# Shaping a nanobody against a DUF1033 family protein

Our target is a DUF1033 family protein from an unclassified Enterococcus.

Target sequence: MMYQVIEMYGDNEPWWFFEGWKDDIIDSHQFNNLADALLFYNRKLLELKSTHEIHKEHVGYLNAFWDHDDDRWCEECEDFLQQYFGLLLLKDGQVINLISNDNAPGLIANSKKYRCCKINYENNAQ

Starting nanobody: QVQLQESGGGLVQPGGSLRLSCAASGTDLRNSALGWYRQAPGKERELVASINVIGGTKYAESVEGRFTISRDNVKNTLYLQMNSLKPEDTAMYYCRDNILESWGQGTQVTVSS

Every structure and outcome here is a computed prediction, not a laboratory measurement.

## The loops beside target Q94, K22 and W16

Our first variant, R30G with L100N, is predicted to bind the target worse. In the starting binder, R30 of CDR1 only grazes the target, while L100 of CDR3 rests against target Q94. The variant cannot be placed with confidence, so we have no new contacts to read and cannot say which mutation is responsible. The start remains our parent sequence, which is replaced only when a variant improves on it.

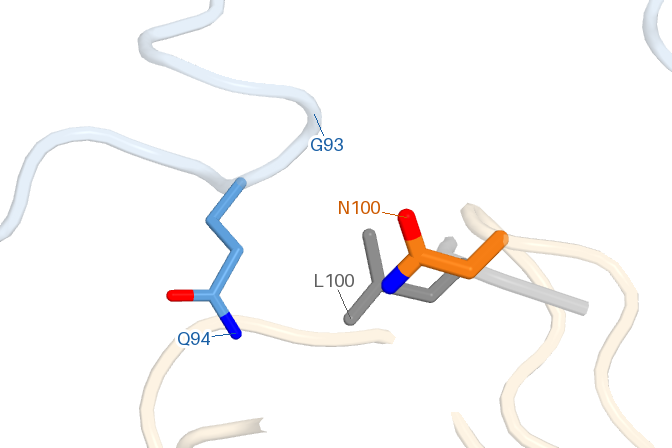
L100N beside target G93 and Q94, with the old side chain gray, the new one orange and target residues blue. Only one of the repeated predictions is pictured each time, with dashes for its possible hydrogen bonds; the text counts only contacts that most of the models share.

Next we alter the binder by R30Y and E101I, and its predicted grip loosens greatly. Binder E101 lies against target K22 and forms a salt bridge with it, which isoleucine cannot do. That is a plausible cause, but the variant has no reliable pose, and the bulky tyrosine may matter too.

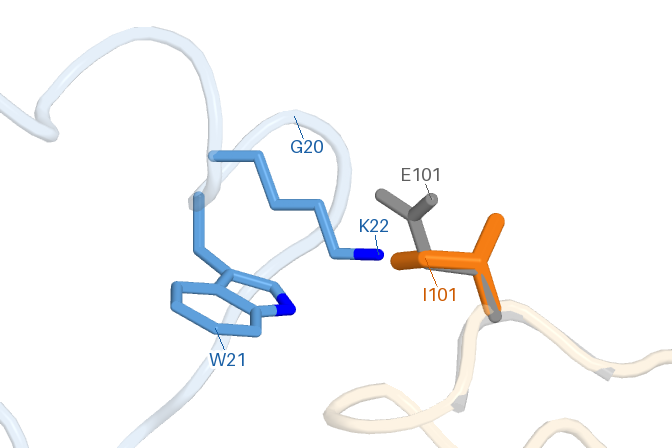
E101I near target G20, W21 and K22, with the variant laid onto the earlier pose.

Relative to the parent sequence, G26L with N52H seems to disfavor the modelled complex. Binder G26 just brushes target Q94, whereas N52 in CDR2 sits against target W15 and W16. A histidine ring might crowd those tryptophans, or leucine might restrict a loop that needs glycine's flexibility. Without a dependable structure, both remain guesses.

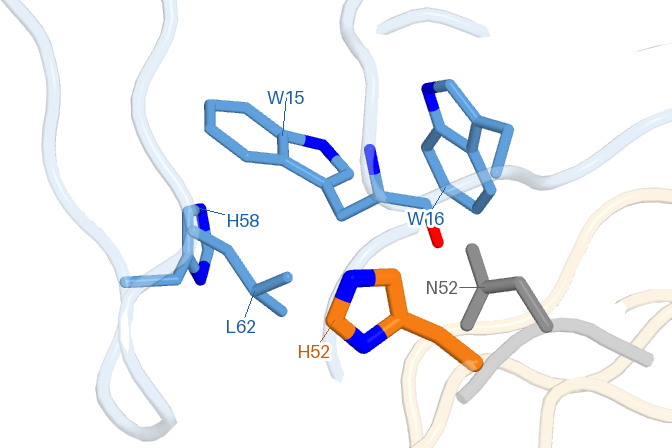
N52H with target W15, W16, H58 and L62.

## CDR3 and the surface around target F17

The I51L and N98M variant is predicted to bind better. Binder position 51 makes no lasting target contact with either side chain. In CDR3, N98 touches target F17 and hydrogen-bonds to its backbone. Methionine gives up that bond, keeps a backbone hydrogen bond to target W21, and lies against both F17 and F18.

The binder also shifts, so that its R96 gains a salt bridge with target E19 while its E101 stops packing against target K22. A flexible, nonpolar side chain plausibly suits the two phenylalanines, though this pair alone cannot assign credit. Both mutations go forward.

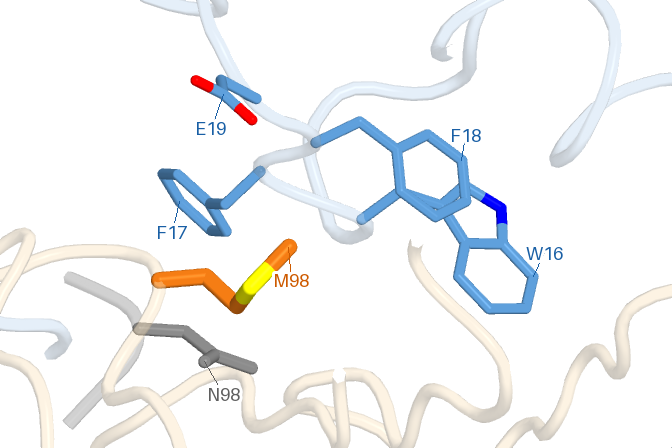
N98M alongside target W16, F17, F18 and E19.

Now we alter the binder by I99L alone, and its predicted grip tightens. Isoleucine at this CDR3 position reaches only target F17. Leucine, in an adjusted pose, reaches F17, W21 and Q94. The two side chains are the same size, so the gain probably comes from shape: branching one carbon farther from the backbone may fit this surface better. L99 joins the parent sequence.

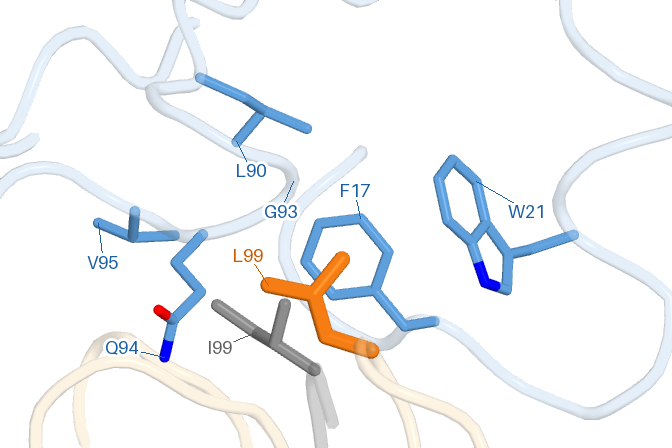
I99L among target F17, W21, Q94 and V95.

Against that new parent, G56R with E101R appears to disfavor the computed complex strongly. Binder G56 in CDR2 skims target W16 and Y114, and E101 still has its salt bridge to target K22. No trustworthy pose emerges. Arginine at 101 would put a positive charge near a lysine, and arginine at 56 may lack room, so either could contribute.

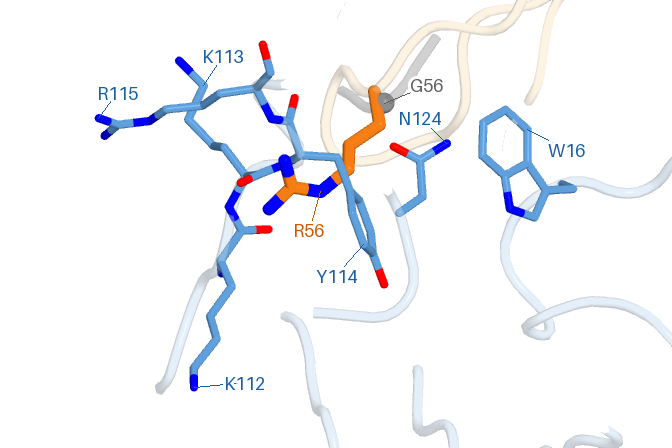
G56R near target W16, K113 and Y114, with the variant laid onto the earlier pose.

The R30S and M98N variant is expected to bind worse. Binder position 30 stays at the fringe, near target N97. The restored asparagine at 98 touches target F17 and has a backbone hydrogen bond to W21, but it no longer reaches F18. As the pose moves, binder R96 loses its salt bridge to target E19. This mirrors the earlier gain and supports a role for methionine, although R30S is not ruled out.

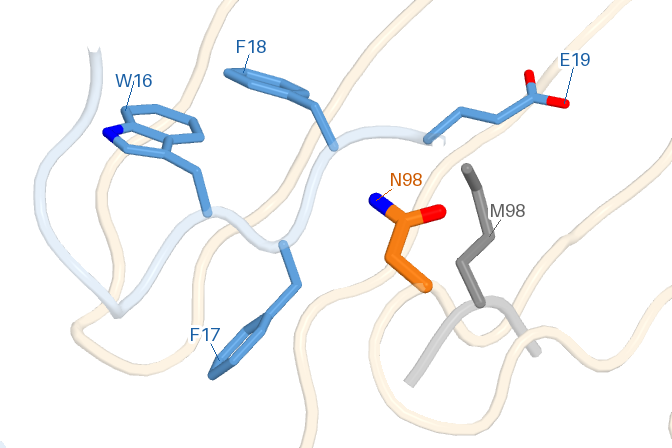
M98N beside target W16, F17, F18 and E19.

## CDR2, CDR3 and the aromatic patch

We alter the binder by D28E and S50R, and its predicted hold becomes much looser. In CDR1, position 28 trades a glancing contact with target N97 for one with Q94. In CDR2, serine hardly reaches target W16 and F18, while arginine presses on both and hydrogen-bonds to the F17 backbone.

That looks attractive locally, but the binder moves. Its M98 picks up target E19, its N31 leaves target N97, and its L99 leaves target Q94. Making room for arginine may cost more than the new contacts repay, though we cannot separate the two mutations.

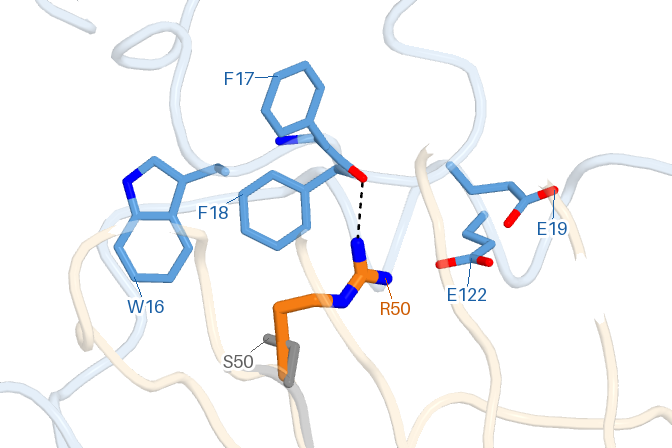
S50R with target W16, F17 and F18, with the old binder laid onto the new pose.

Relative to the parent sequence, L99F is predicted to disfavor complex formation sharply. Phenylalanine meets the same target residues as leucine: F17, W21 and Q94. The differences lie elsewhere. Binder L47 and E61 gain contacts with target Y114 and K113, while binder N31, V53 and L100 lose theirs with target N97, L62 and Q94, respectively. The likely reading is that the larger, rigid ring pushes the binder into a poorer position.

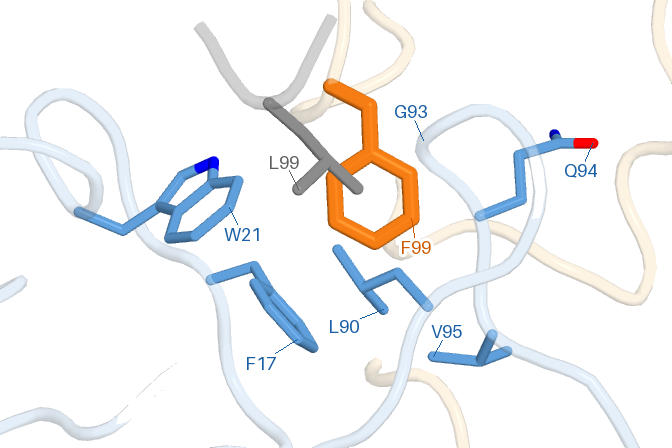
L99F among target F17, W21, Q94 and V95.

The K58I variant is also predicted to bind far worse. Lysine at this CDR2 position lies along target W16, F18 and Y121. Isoleucine keeps the first two and exchanges Y121 for Y114. In the shifted pose, binder L99 gains target G93, and binder N31 again loses target N97. Lysine offers aromatic rings a long, flexible chain and a positive charge, and a short, branched side chain may be a poor substitute.

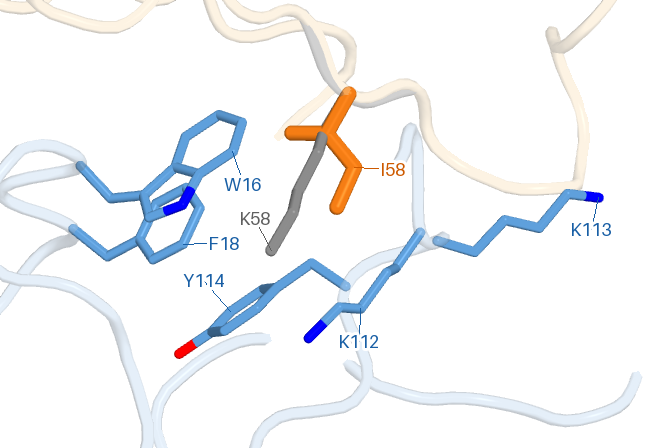
K58I near target W16, F18 and Y114, with the old binder laid onto the new pose.

With I54F and M98N, the binder's modelled grip loosens greatly. Binder I54 in CDR2 touches target W15 and H58, and phenylalanine adds V59 and L62. The pose changes, bringing binder A33 and S50 against target W16. But N98 again gives up target F18, and the salt bridge to target E19 passes from binder R96 to R45. M98N is a suspect, having appeared in another losing variant, yet the contacts do not explain so large a drop.

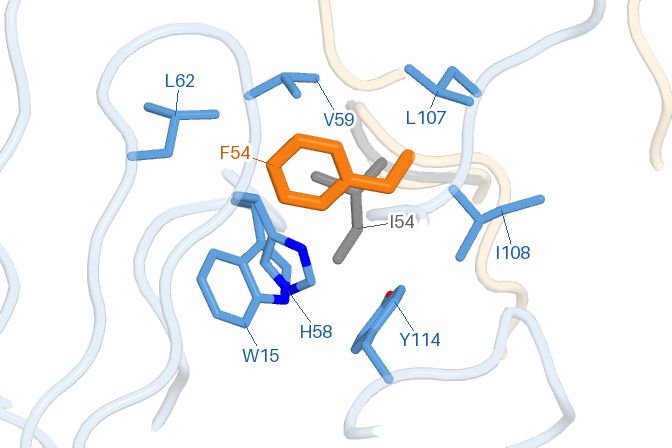
I54F with target W15, H58, V59 and L62.

## The loops facing target W15 to K22 and Q94 to N97

Compared with the parent sequence, N31H with L100V seems to disfavor the predicted complex. Histidine in CDR1 keeps the contact that asparagine has with target N97. In CDR3, the shorter valine scarcely reaches target Q94, where leucine sits against it, and as the binder shifts, its M98 comes off target F18. Reduced CDR3 packing may be the reason, but neither mutation is tested alone.

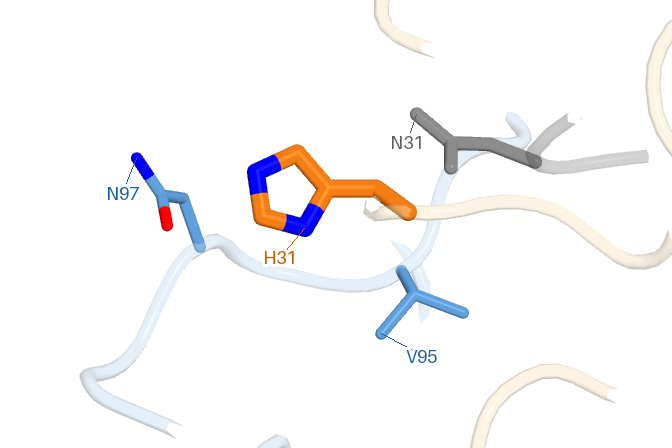
N31H beside target V95 and N97.

The L99K variant is expected to bind far worse. Binder L99 nestles against target F17, W21 and Q94, and with lysine there, no convincing pose is found. Placing a charge in this largely nonpolar spot probably costs too much in lost contact with water. Since isoleucine and phenylalanine also trail leucine, the site seems selective for shape as well as chemistry.

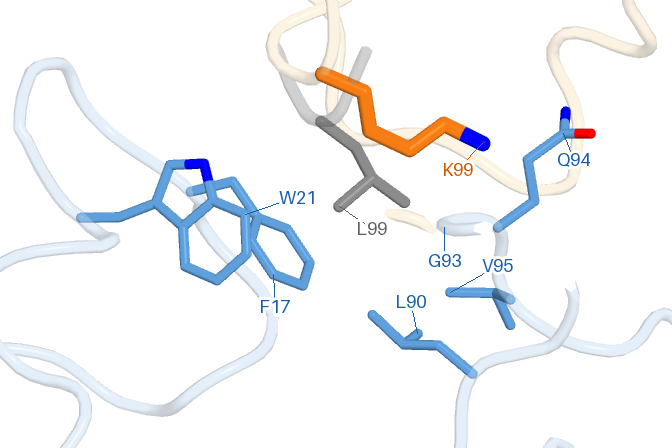
L99K among target F17, W21 and Q94, with the variant laid onto the earlier pose.

We alter the binder by G55F, and its predicted grip is much weakened. This CDR2 glycine has no persistent target contact, and the variant cannot be placed reliably, so contacts offer no explanation. Glycine can adopt backbone angles that other residues find difficult, and the loop may depend on that, or it may simply have no space for a ring.

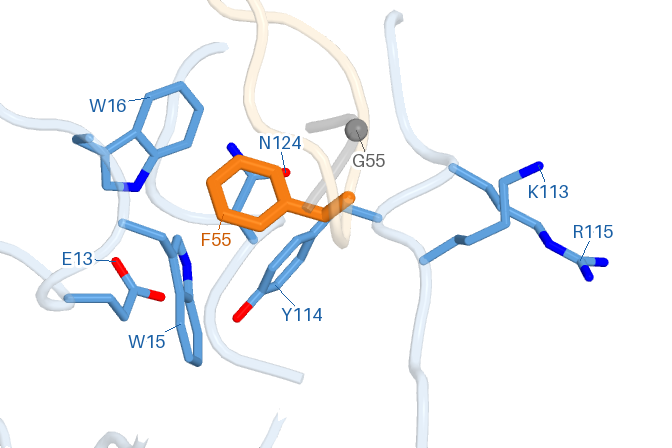
G55F near target W15, W16 and Y114, with the variant laid onto the earlier pose.

Relative to the parent sequence, M98D with E101D strongly disfavors the computed complex. Where binder M98 lies against target F17 and F18, aspartate only grazes F17 and W21. At binder position 101, aspartate keeps the charge but is one carbon shorter, and the salt bridge to target K22 disappears. The shifted pose also breaks the bridge from binder R96 to target E19. We can suspect both a charge beside the phenylalanines and a lack of reach toward the lysine.

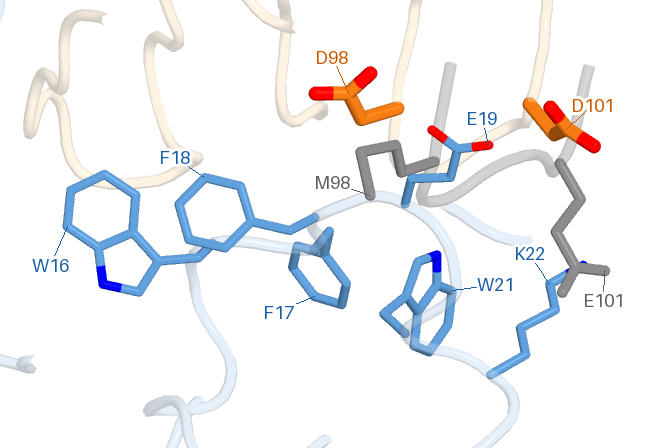
M98D and E101D with target F17, F18, E19, W21 and K22.

The N31Q and V53P variant is predicted to bind better. In CDR1, asparagine touches only target N97. The longer glutamine lies against both Q94 and N97 and hydrogen-bonds to the backbone of target V95, through its side chain and through its own backbone.

In CDR2, proline keeps valine's contact with target V95, but gives up W15, F17 and L62, along with a backbone hydrogen bond to W15. As the pose adjusts, binder M98 leaves target F17 and binder L99 leaves target Q94. The new hydrogen bonds may outweigh those losses, and proline may stiffen its loop, but the gain belongs to the pair. Both enter the parent sequence.

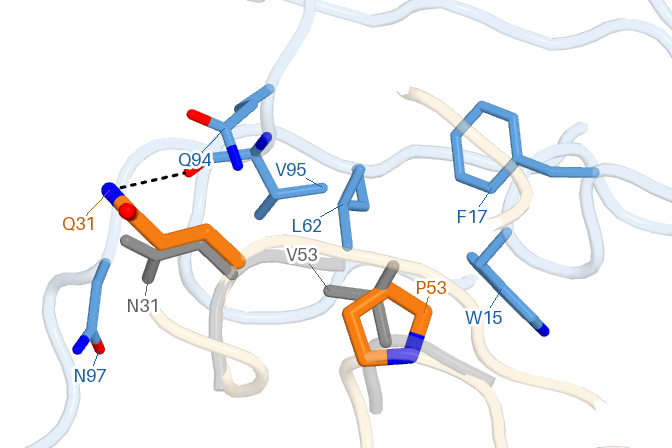
V53P and N31Q with target W15, Q94, V95 and N97, with the old binder laid onto the new pose.

We alter this parent by D28T, and its predicted grip loosens. Aspartate in CDR1 lightly brushes target Q94 and N97, and threonine brushes only Q94. Binder L47 even gains target Y121, and binder P53 gains target F17. These contacts do not account for the decline, and we keep D28.

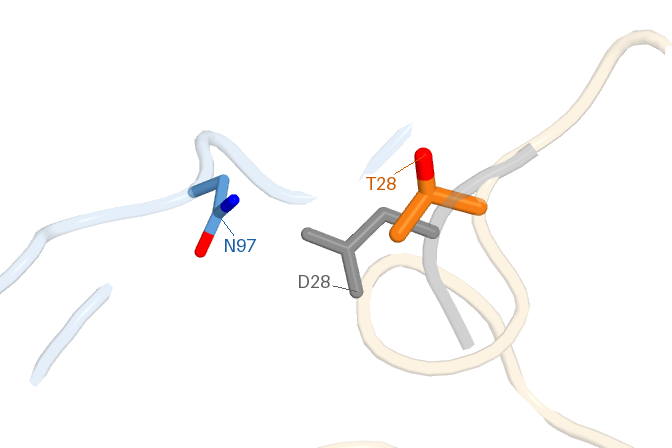
D28T near target N97.

## The interface as a whole

The best design carries N31Q, I51L, V53P, N98M and I99L. It is predicted to bind far better than the start, and its interface is modelled with confidence.

Final sequence: QVQLQESGGGLVQPGGSLRLSCAASGTDLRQSALGWYRQAPGKERELVASLNPIGGTKYAESVEGRFTISRDNVKNTLYLQMNSLKPEDTAMYYCRDMLLESWGQGTQVTVSS

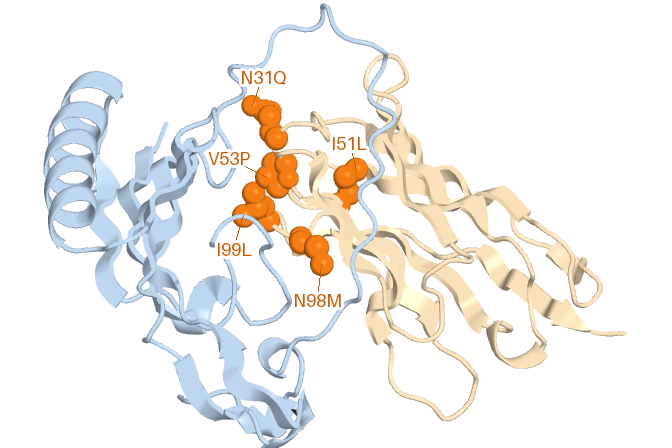
The final complex, with the target pale blue, the binder pale orange and side chains that differ from the start as orange spheres.

So what does this target want? The predictions favor well-fitted cover for its aromatic residues. Binder M98 lies on target F18, and binder L99 on target F17 and W21, so think of a flexible, nonpolar side chain at 98 and leucine's particular shape at 99. Binder A33, L47, N52, I54 and the long K58 complete the cover over target W15 to F18.

Around that patch, the predictions favor polar groups with enough reach. Binder Q31, introduced together with P53, bonds to the target V95 backbone, while binder T27 and L100 meet target Q94. Binder R96 and Y37 engage target E19, and binder T57, Y59, E61 and E64 line the target stretch from N110 to Y114. Glutamate at binder position 101 also looks worth keeping. Its bridge to target K22 is not among the final contacts, but every variant replacing it, always alongside another mutation, fares far worse.

The predictions argue against a charge or a large ring at binder position 99, short polar residues at 98, isoleucine at 58, and added bulk at 55 and perhaps at 50 and 56. They favor judging each side chain by how the whole binder settles, because extra local contacts can come with a poorer complex.